Engineer: The target is a Knr4/Smi1-like domain-containing protein from Moraxellaceae, possibly just one domain of it: MRIYDDNGQVSLDIIHEVESILGYNFPTSYINLIKDHDALSPVENIFDFKNIYKKEDERDLNFLSFKTDHLDGDILSNQSNVNDLENYGIKNLVVFGICANGDYICFDYRDNIEGTEPKIVLVYHDDFVDYEDGASSMVVNNVANNFDDFLNLLHE

The starting design is a 63-residue minibinder: SIYEKLTKEELKILMDILHEILFDYGQSERRGTPPVVDITEEDAKEIFELLKKLRKILRAKRD

Co-folded model of the target and the binder:
Amino acid sequence: MRIYDDNGQVSLDIIHEVESILGYNFPTSYINLIKDHDALSPVENIFDFKNIYKKEDERDLNFLSFKTDHLDGDILSNQSNVNDLENYGIKNLVVFGICANGDYICFDYRDNIEGTEPKIVLVYHDDFVDYEDGASSMVVNNVANNFDDFLNLLHE
Amino acid sequence: SIYEKLTKEELKILMDILHEILFDYGQSERRGTPPVVDITEEDAKEIFELLKKLRKILRAKRD
Repeated sequence: MRIYDDNGQVSLDIIHEVESILGYNFPTSYINLIKDHDALSPVENIFDFKNIYKKEDERDLNFLSFKTDHLDGDILSNQSNVNDLENYGIKNLVVFGICANGDYICFDYRDNIEGTEPKIVLVYHDDFVDYEDGASSMVVNNVANNFDDFLNLLHE
Repeated sequence: SIYEKLTKEELKILMDILHEILFDYGQSERRGTPPVVDITEEDAKEIFELLKKLRKILRAKRD
């Protein structure tokens, strides 16, 4: 992977602490990448997917930081938004990246909370699904079957 | 509020712009570089809370 920019290294102790705080297991390939490249900005950072309208679409990937004091630039701040049910969040998604338009790129643990190879999903920050009980959430869009497959989608 | 008079499309454009400003602020602070749009930490906190309000207004719109 060619790298445009990053925020340097982050210790495995910090990464594992964030896993413990969140309660999920990150993919090994994600940990191995991001431990040397916190807040990674890849040169090839565009991915294609079929959107909720069944049309080809694309987004940019920006990895979030494990360093915890920067609004909208770090994992834990964005995780609090993705999981905020009063602001249309969704349980059991874990955010690891963000798009320039504010969409979230997440590990999807909804089908297997203890899994180590979650699917990759896009969460639309400004689109909604309504449930019969009157609740609503942001729309979730499948992107890839695992993190390694997601990385293979990336292009210029 | 004035935001309730905006269309859904206008709200989405505003939210996209505010997200980009806030993300650039966070990256700039982390890296010690000047942001593209020069805002204070107080401005960033206000934008963060404003985005939550705008999402609620967007969801409540009828079309």

How does it sit on the target?

Analyst: The structures and binding outcomes here are all computed predictions, not measurements. Two binder helices make the contacts. On helix 1, Met15, Asp16 and His19 gather around target His125, Phe23 rests on target Asn62 and Ile98, Arg30 meets the target loop around His70, and Arg31 forms a salt bridge with target Asp5. On helix 2, Phe48 lies against target Leu71, while Arg55 and Arg59 cover target Tyr88 and Phe128.

Engineer: Call the best design so far the parent. Does K52P weaken its binding?

Analyst: Yes, predicted binding is far weaker. Binder Lys52, in helix 2, makes a backbone hydrogen bond to target Asn87, and the variant has no reliable placement. Proline may strain the helix in this particular parent, but the contacts don't establish a cause.

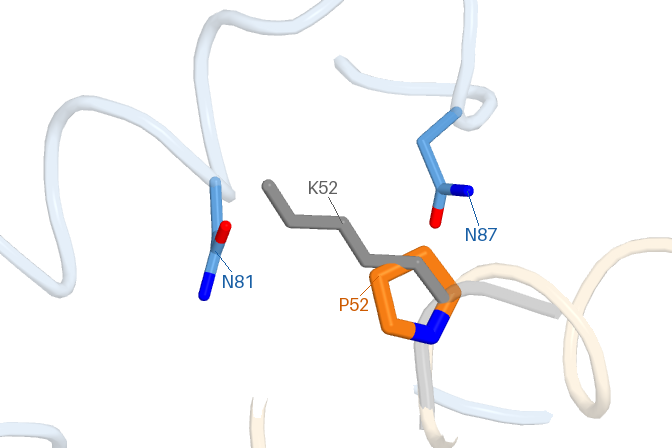
K52P overlaid on the parent's pose near target Asn81 and Asn87, with the old side chain gray, the new one orange and target residues blue. These views use one predicted model apiece and draw its polar contacts as dashes; a bond that most other predictions lack is treated as absent in the text.

Engineer: Could R55I give the binder a tighter hold?

Analyst: No, the modelled hold is much looser. Binder Arg55 hydrogen-bonds to target Asn87, Tyr104 and the His125 backbone, and lies against Tyr88, Phe128 and Met138. Isoleucine has neither that reach nor a polar tip, which probably explains why no dependable complex emerges.

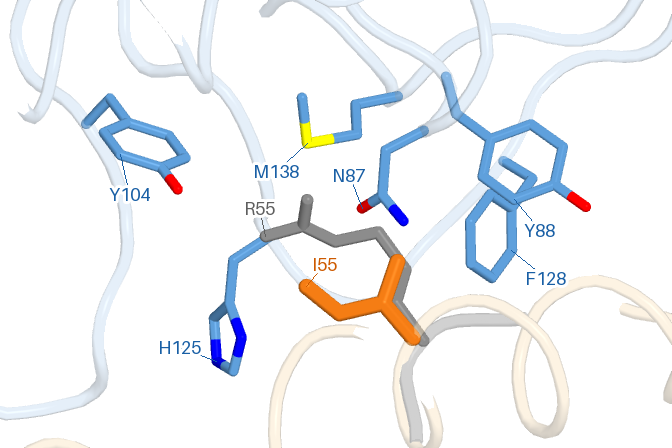
R55I overlaid on the parent's pose among target Asn87, Tyr88, Tyr104, His125, Phe128 and Met138.

Engineer: What is your best estimate for M15R: does it strengthen, weaken or preserve binding?

Analyst: It weakens it greatly, by this prediction. Binder Met15 rests against target His125, and with arginine the binder's position becomes uncertain. A flexible nonpolar side chain may suit that ring better than a charged one.

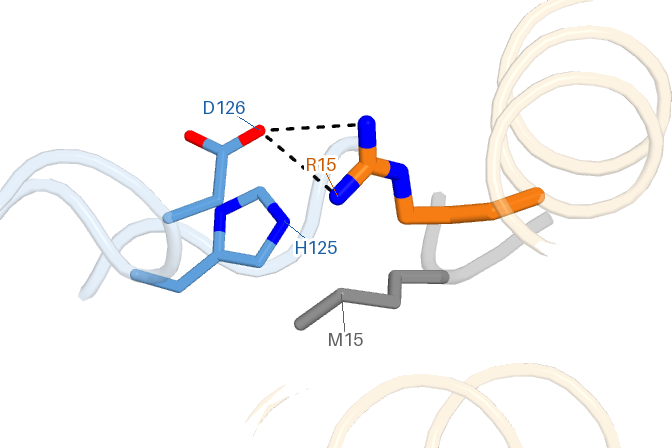
M15R beside target His125 and Asp126.

Engineer: How does H19F fare against the parent?

Analyst: It is predicted to fare far worse. Binder His19 touches target Gly102 and His125, and phenylalanine keeps both and adds Asn101. Elsewhere, binder Arg30 gains contact with target Ala39, while binder Arg55 loses its hydrogen bond to the target Asn87 backbone. This fairly polar site may prefer the smaller, polar ring.

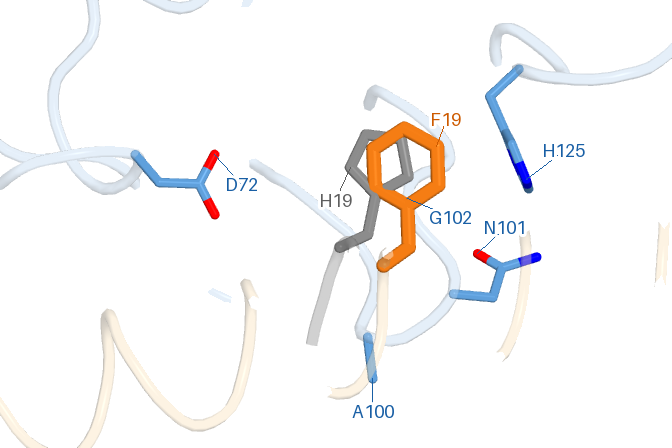
H19F near target Asn101, Gly102 and His125.

Engineer: Does R30Y weaken binding?

Analyst: Yes, sharply, in the prediction. Binder Arg30 lies against target Asn7, Ser65, His70 and Gly73, hydrogen-bonding to the Gly73 backbone. The tyrosine variant cannot be placed with confidence, perhaps because a rigid ring cannot follow these loops as arginine does.

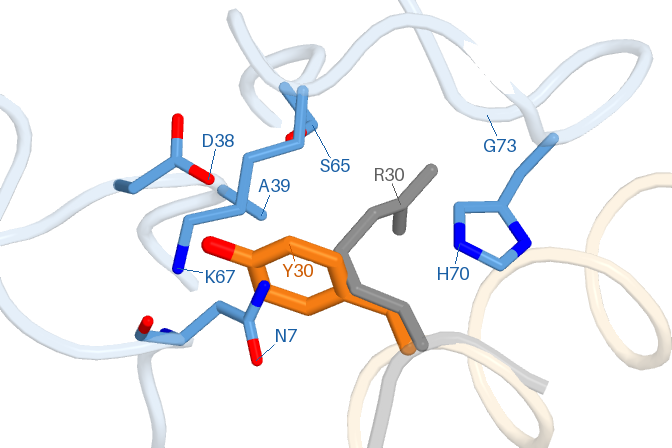
R30Y overlaid on the parent's pose near target Asn7, Ser65, His70 and Gly73.

Engineer: Could G26K tighten the hold?

Analyst: No, a far looser hold is expected. Binder Gly26, in helix 1, only grazes target His70 and Leu71, and lysine leaves the docking unresolved. Having no side chain here plausibly lets the helix approach that loop.

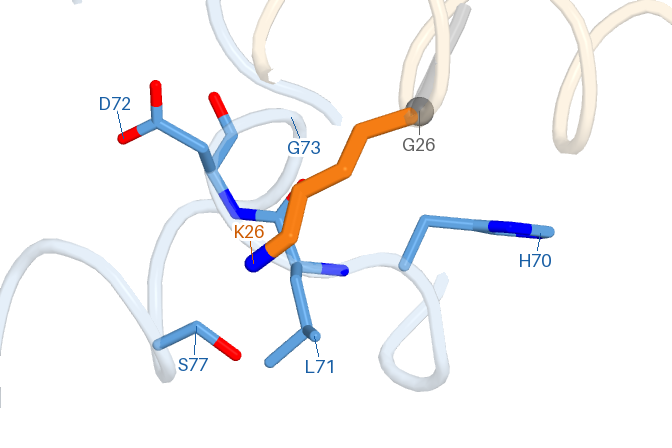
G26K overlaid on the parent's pose beside target His70, Leu71 and Asp72.

Engineer: Would you estimate that E29D strengthens, weakens or preserves binding?

Analyst: It preserves it, by this prediction. Either acid at this helix 1 position just brushes target His70. Binder Gln27 gains a hydrogen bond to target Ser41 without clear benefit, so the parent keeps Glu29.

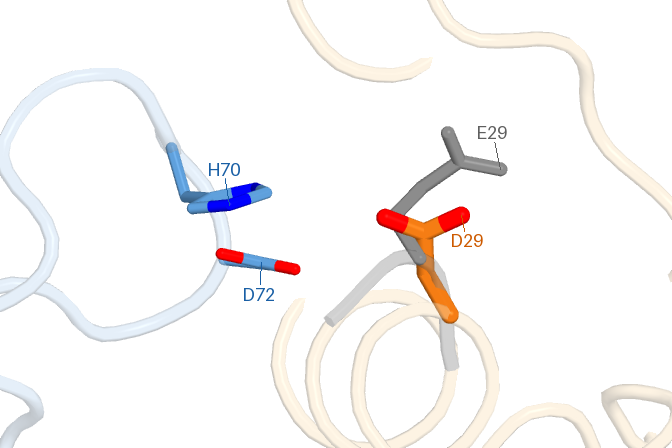
E29D near target His70 and Asp72.

Engineer: How does K56W/R59L compare with the parent?

Analyst: It fares far worse in the prediction. On helix 2, Lys56 skims target Glu86, Asn87 and Tyr88. Binder Arg59 lies against target Tyr88 and Phe128, forms a salt bridge with Asp130 and hydrogen-bonds to Ser136. The variant has no trustworthy placement. Losing the arginine is a plausible cause, but this trial cannot separate the mutations.

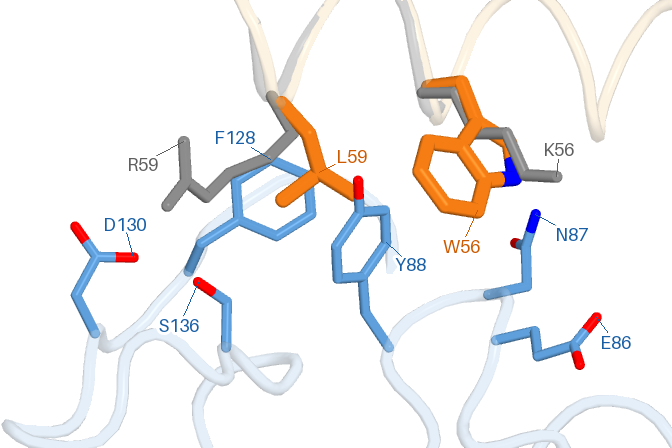
K56W/R59L overlaid on the parent's pose near target Asn87, Tyr88, Phe128 and Asp130.

Engineer: Does R59D weaken binding?

Analyst: Yes, computed binding falls steeply, and the binding position is unclear. The binder's salt bridge to target Asp130 would give way to two negative charges, and aspartate is probably too short to cover target Tyr88 and Phe128.

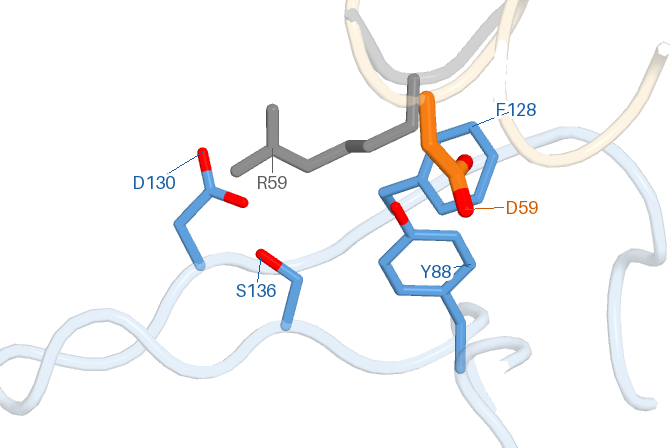
R59D overlaid on the parent's pose near target Tyr88, Phe128, Asp130 and Ser136.

Engineer: Could R59A give a tighter hold?

Analyst: No, the predicted hold is much looser, again without a reliable complex. Alanine is neutral, so repulsion cannot be the whole story at binder position 59. Every replacement removes arginine's reach and positive charge, which suggests those are what matter.

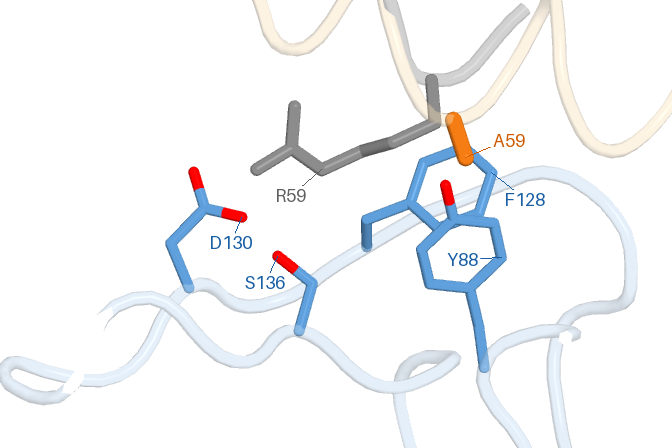
R59A overlaid on the parent's pose near target Tyr88, Phe128, Asp130 and Ser136.

Engineer: What is your estimate for F23Y: stronger, weaker or preserved binding?

Analyst: Preserved, as modelled. Binder Phe23 sits against target Asn62 and Ile98. Tyrosine adds a hydrogen bond to Asn62 and touches target Ala100 in place of Ile98. The trade appears even, and the parent keeps phenylalanine.

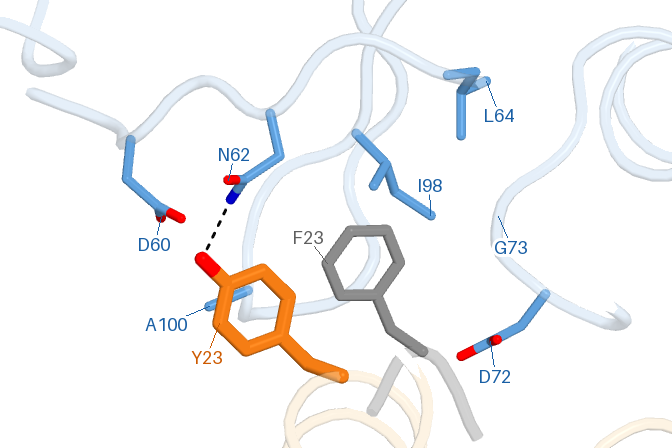
F23Y among target Asn62, Ile98 and Ala100.

Engineer: Briefly, how does K56I fare?

Analyst: Far worse, by prediction. Binder Lys56 lightly touches target Glu86, Asn87 and Tyr88, and isoleucine still brushes the last two. Losing a positive charge near Glu86 may matter, but such faint contacts don't explain so large a drop.

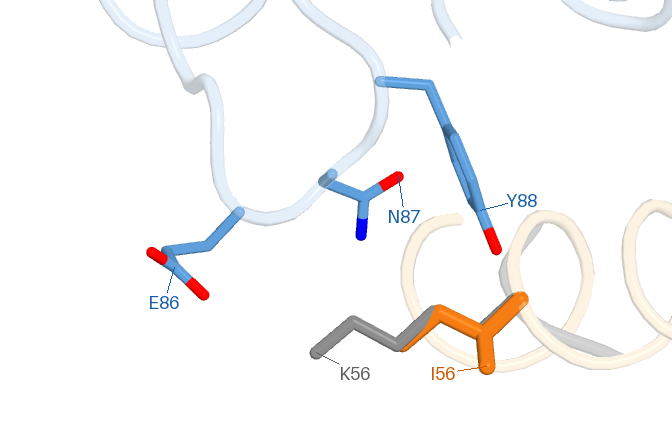
K56I beside target Glu86, Asn87 and Tyr88.

Engineer: Does E29K weaken binding?

Analyst: Yes, it is predicted to weaken it greatly. Binder Glu29 hardly meets target His70, yet lysine leaves the complex uncertain, so direct contacts offer little explanation. Since aspartate is tolerated, negative charge may be useful here, perhaps to balance the binder's own Arg30 and Arg31.

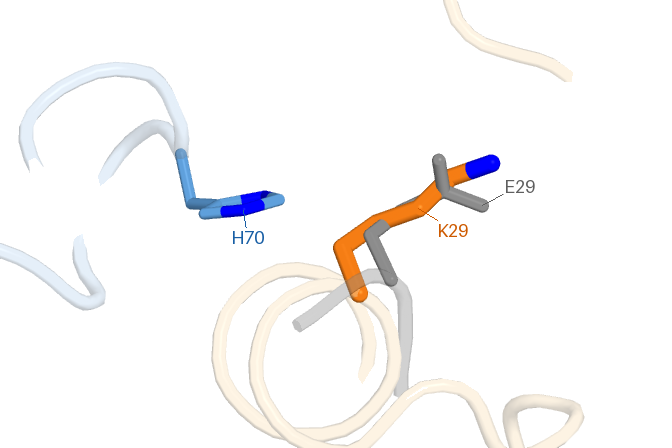
E29K overlaid on the parent's pose near target His70.

Engineer: Could I17K give the binder a tighter hold?

Analyst: Yes, a tighter hold is predicted, and this variant becomes the parent. Neither residue at this helix 1 position has lasting contact with the target, and binder Arg55 loses its hydrogen bond to the target Asn87 backbone. The contacts don't explain the gain. Lysine might simply suit a position away from the interface better.

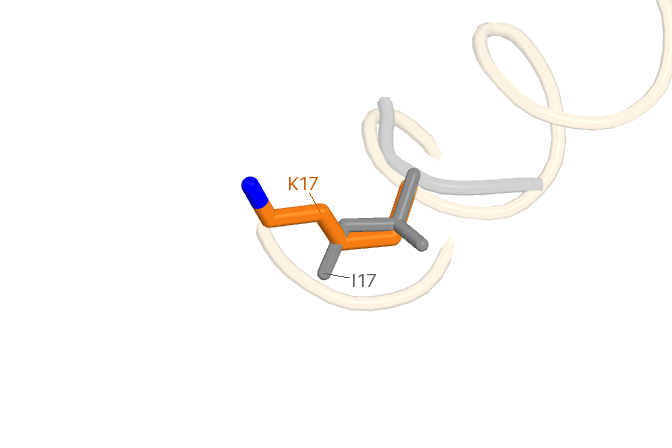
I17K, with no target residue close enough to be drawn.

Engineer: On this parent, would H19F strengthen, weaken or preserve binding?

Analyst: It weakens it, by this prediction. Binder His19 now touches target Asn101, Gly102 and His125 and hydrogen-bonds to His125. Phenylalanine gives up His125 and reaches target Ile98. It also loses on the earlier parent, which lacks that bond, so histidine's general size and polarity are a likelier reason than one bond.

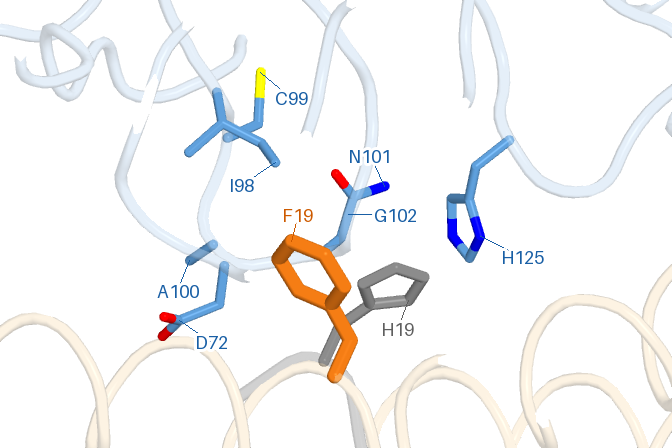
H19F near target Ile98, Asn101, Gly102 and His125.

Engineer: How does R62L fare against the parent?

Analyst: It is computed to fare far worse. Binder Arg62, in the loop after helix 2, has no persistent target contact, yet the leucine variant finds no convincing placement. Attraction to target Asp126, Asp127 and Asp130 could contribute, though the parent's contacts don't show it.

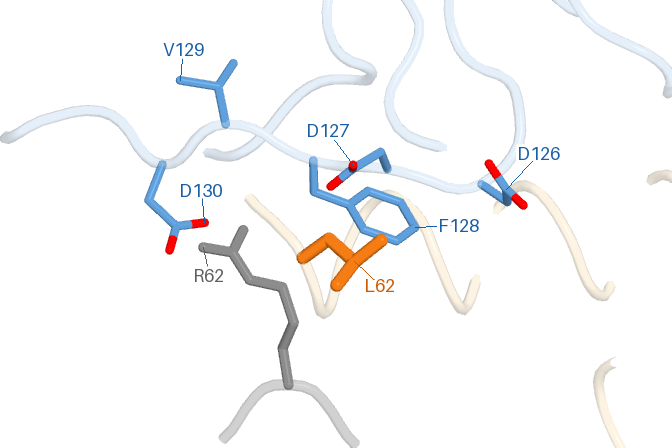
R62L overlaid on the parent's pose near target Asp126, Asp127, Phe128 and Asp130.

Engineer: Does F48R weaken binding?

Analyst: No, it strengthens predicted binding and joins I17K in the parent. Binder Phe48 lies against target Leu71 and Asn81. Arginine keeps the Leu71 contact and forms a salt bridge with target Asp72, so it probably suits this loop by serving both a nonpolar residue and an acid. Elsewhere, binder Phe23 gains target Ala100, and binder Arg55 regains the target Asn87 backbone while losing its bond to Tyr104. Hydrogen bonds from binder His19 to target His125 and from binder Arg31 to the target Ala39 backbone also disappear.

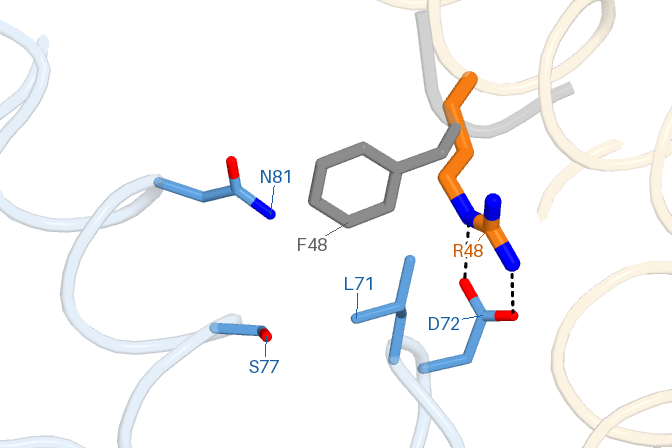
F48R beside target Leu71, Asp72 and Asn81.

Engineer: Could D16Y/K52P tighten the hold?

Analyst: Yes, the modelled hold is tighter, and both mutations are carried forward. Binder Asp16 hydrogen-bonds to target His125 but sits near the like charge of Asp126. Tyrosine instead rests on target Ala100 and Asn101. Binder Pro52 keeps the backbone hydrogen bond to target Asn87, without lysine's packing there. Binder His19 trades packing on target His125 for a hydrogen bond, and binder Arg30 gains target Ser65 and a bond to the Asp72 backbone. Binder Lys12 loses a salt bridge to target Asp127, and binder Phe23 loses target Ala100.

Less repulsion and new packing may explain the gain, but neither mutation is isolated on this parent. K52P alone is strongly unfavorable in the starting design, so its effect seems to depend on the surrounding sequence.

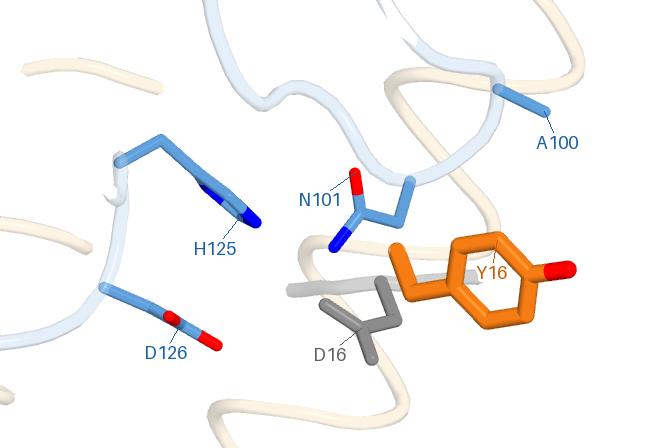
D16Y near target Ala100, Asn101, His125 and Asp126.

Engineer: Which design is best overall?

Analyst: The one carrying D16Y/I17K/F48R/K52P: SIYEKLTKEELKILMYKLHEILFDYGQSERRGTPPVVDITEEDAKEIRELLPKLRKILRAKRD

It is predicted to bind far better than the start, with a confidently modelled interface.

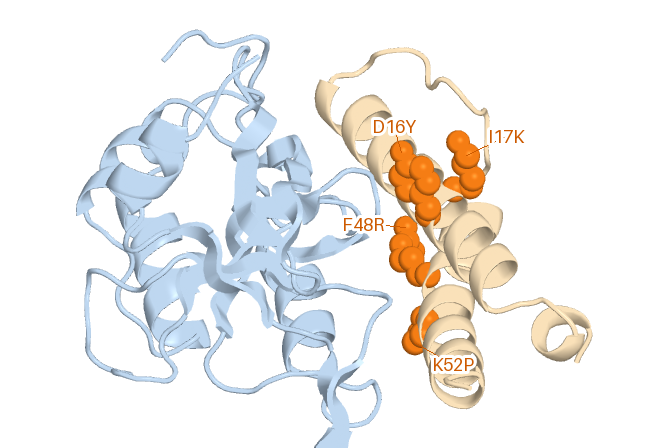
The whole final complex, with the target pale blue, the binder pale orange and side chains that differ from the start as orange spheres.

Engineer: What does this target want from a binder?

Analyst: The predictions favor arginines that combine packing with polar bonds: binder Arg55 at target Asn87, Tyr88 and Phe128, binder Arg59 at those same rings and Asp130, binder Arg48 at target Leu71 and Asp72, and binder Arg30 along the target's His70 loop. In the final complex, binder Arg31 and Arg62 also pair with target Asp5 and Asp130, respectively.

On helix 1, they favor methionine at 15, histidine at 19, phenylalanine or tyrosine at 23, glycine at 26 and either acid at 29, with lysine at 17 away from the interface. Binder Tyr16 and Pro52 are supported only as a pair.

They argue against replacing binder arginines 30, 55, 59 or 62, putting positive charge at 15, 26 or 29, and using phenylalanine at 19 or isoleucine at 56. Even a position with little target contact can be costly to change.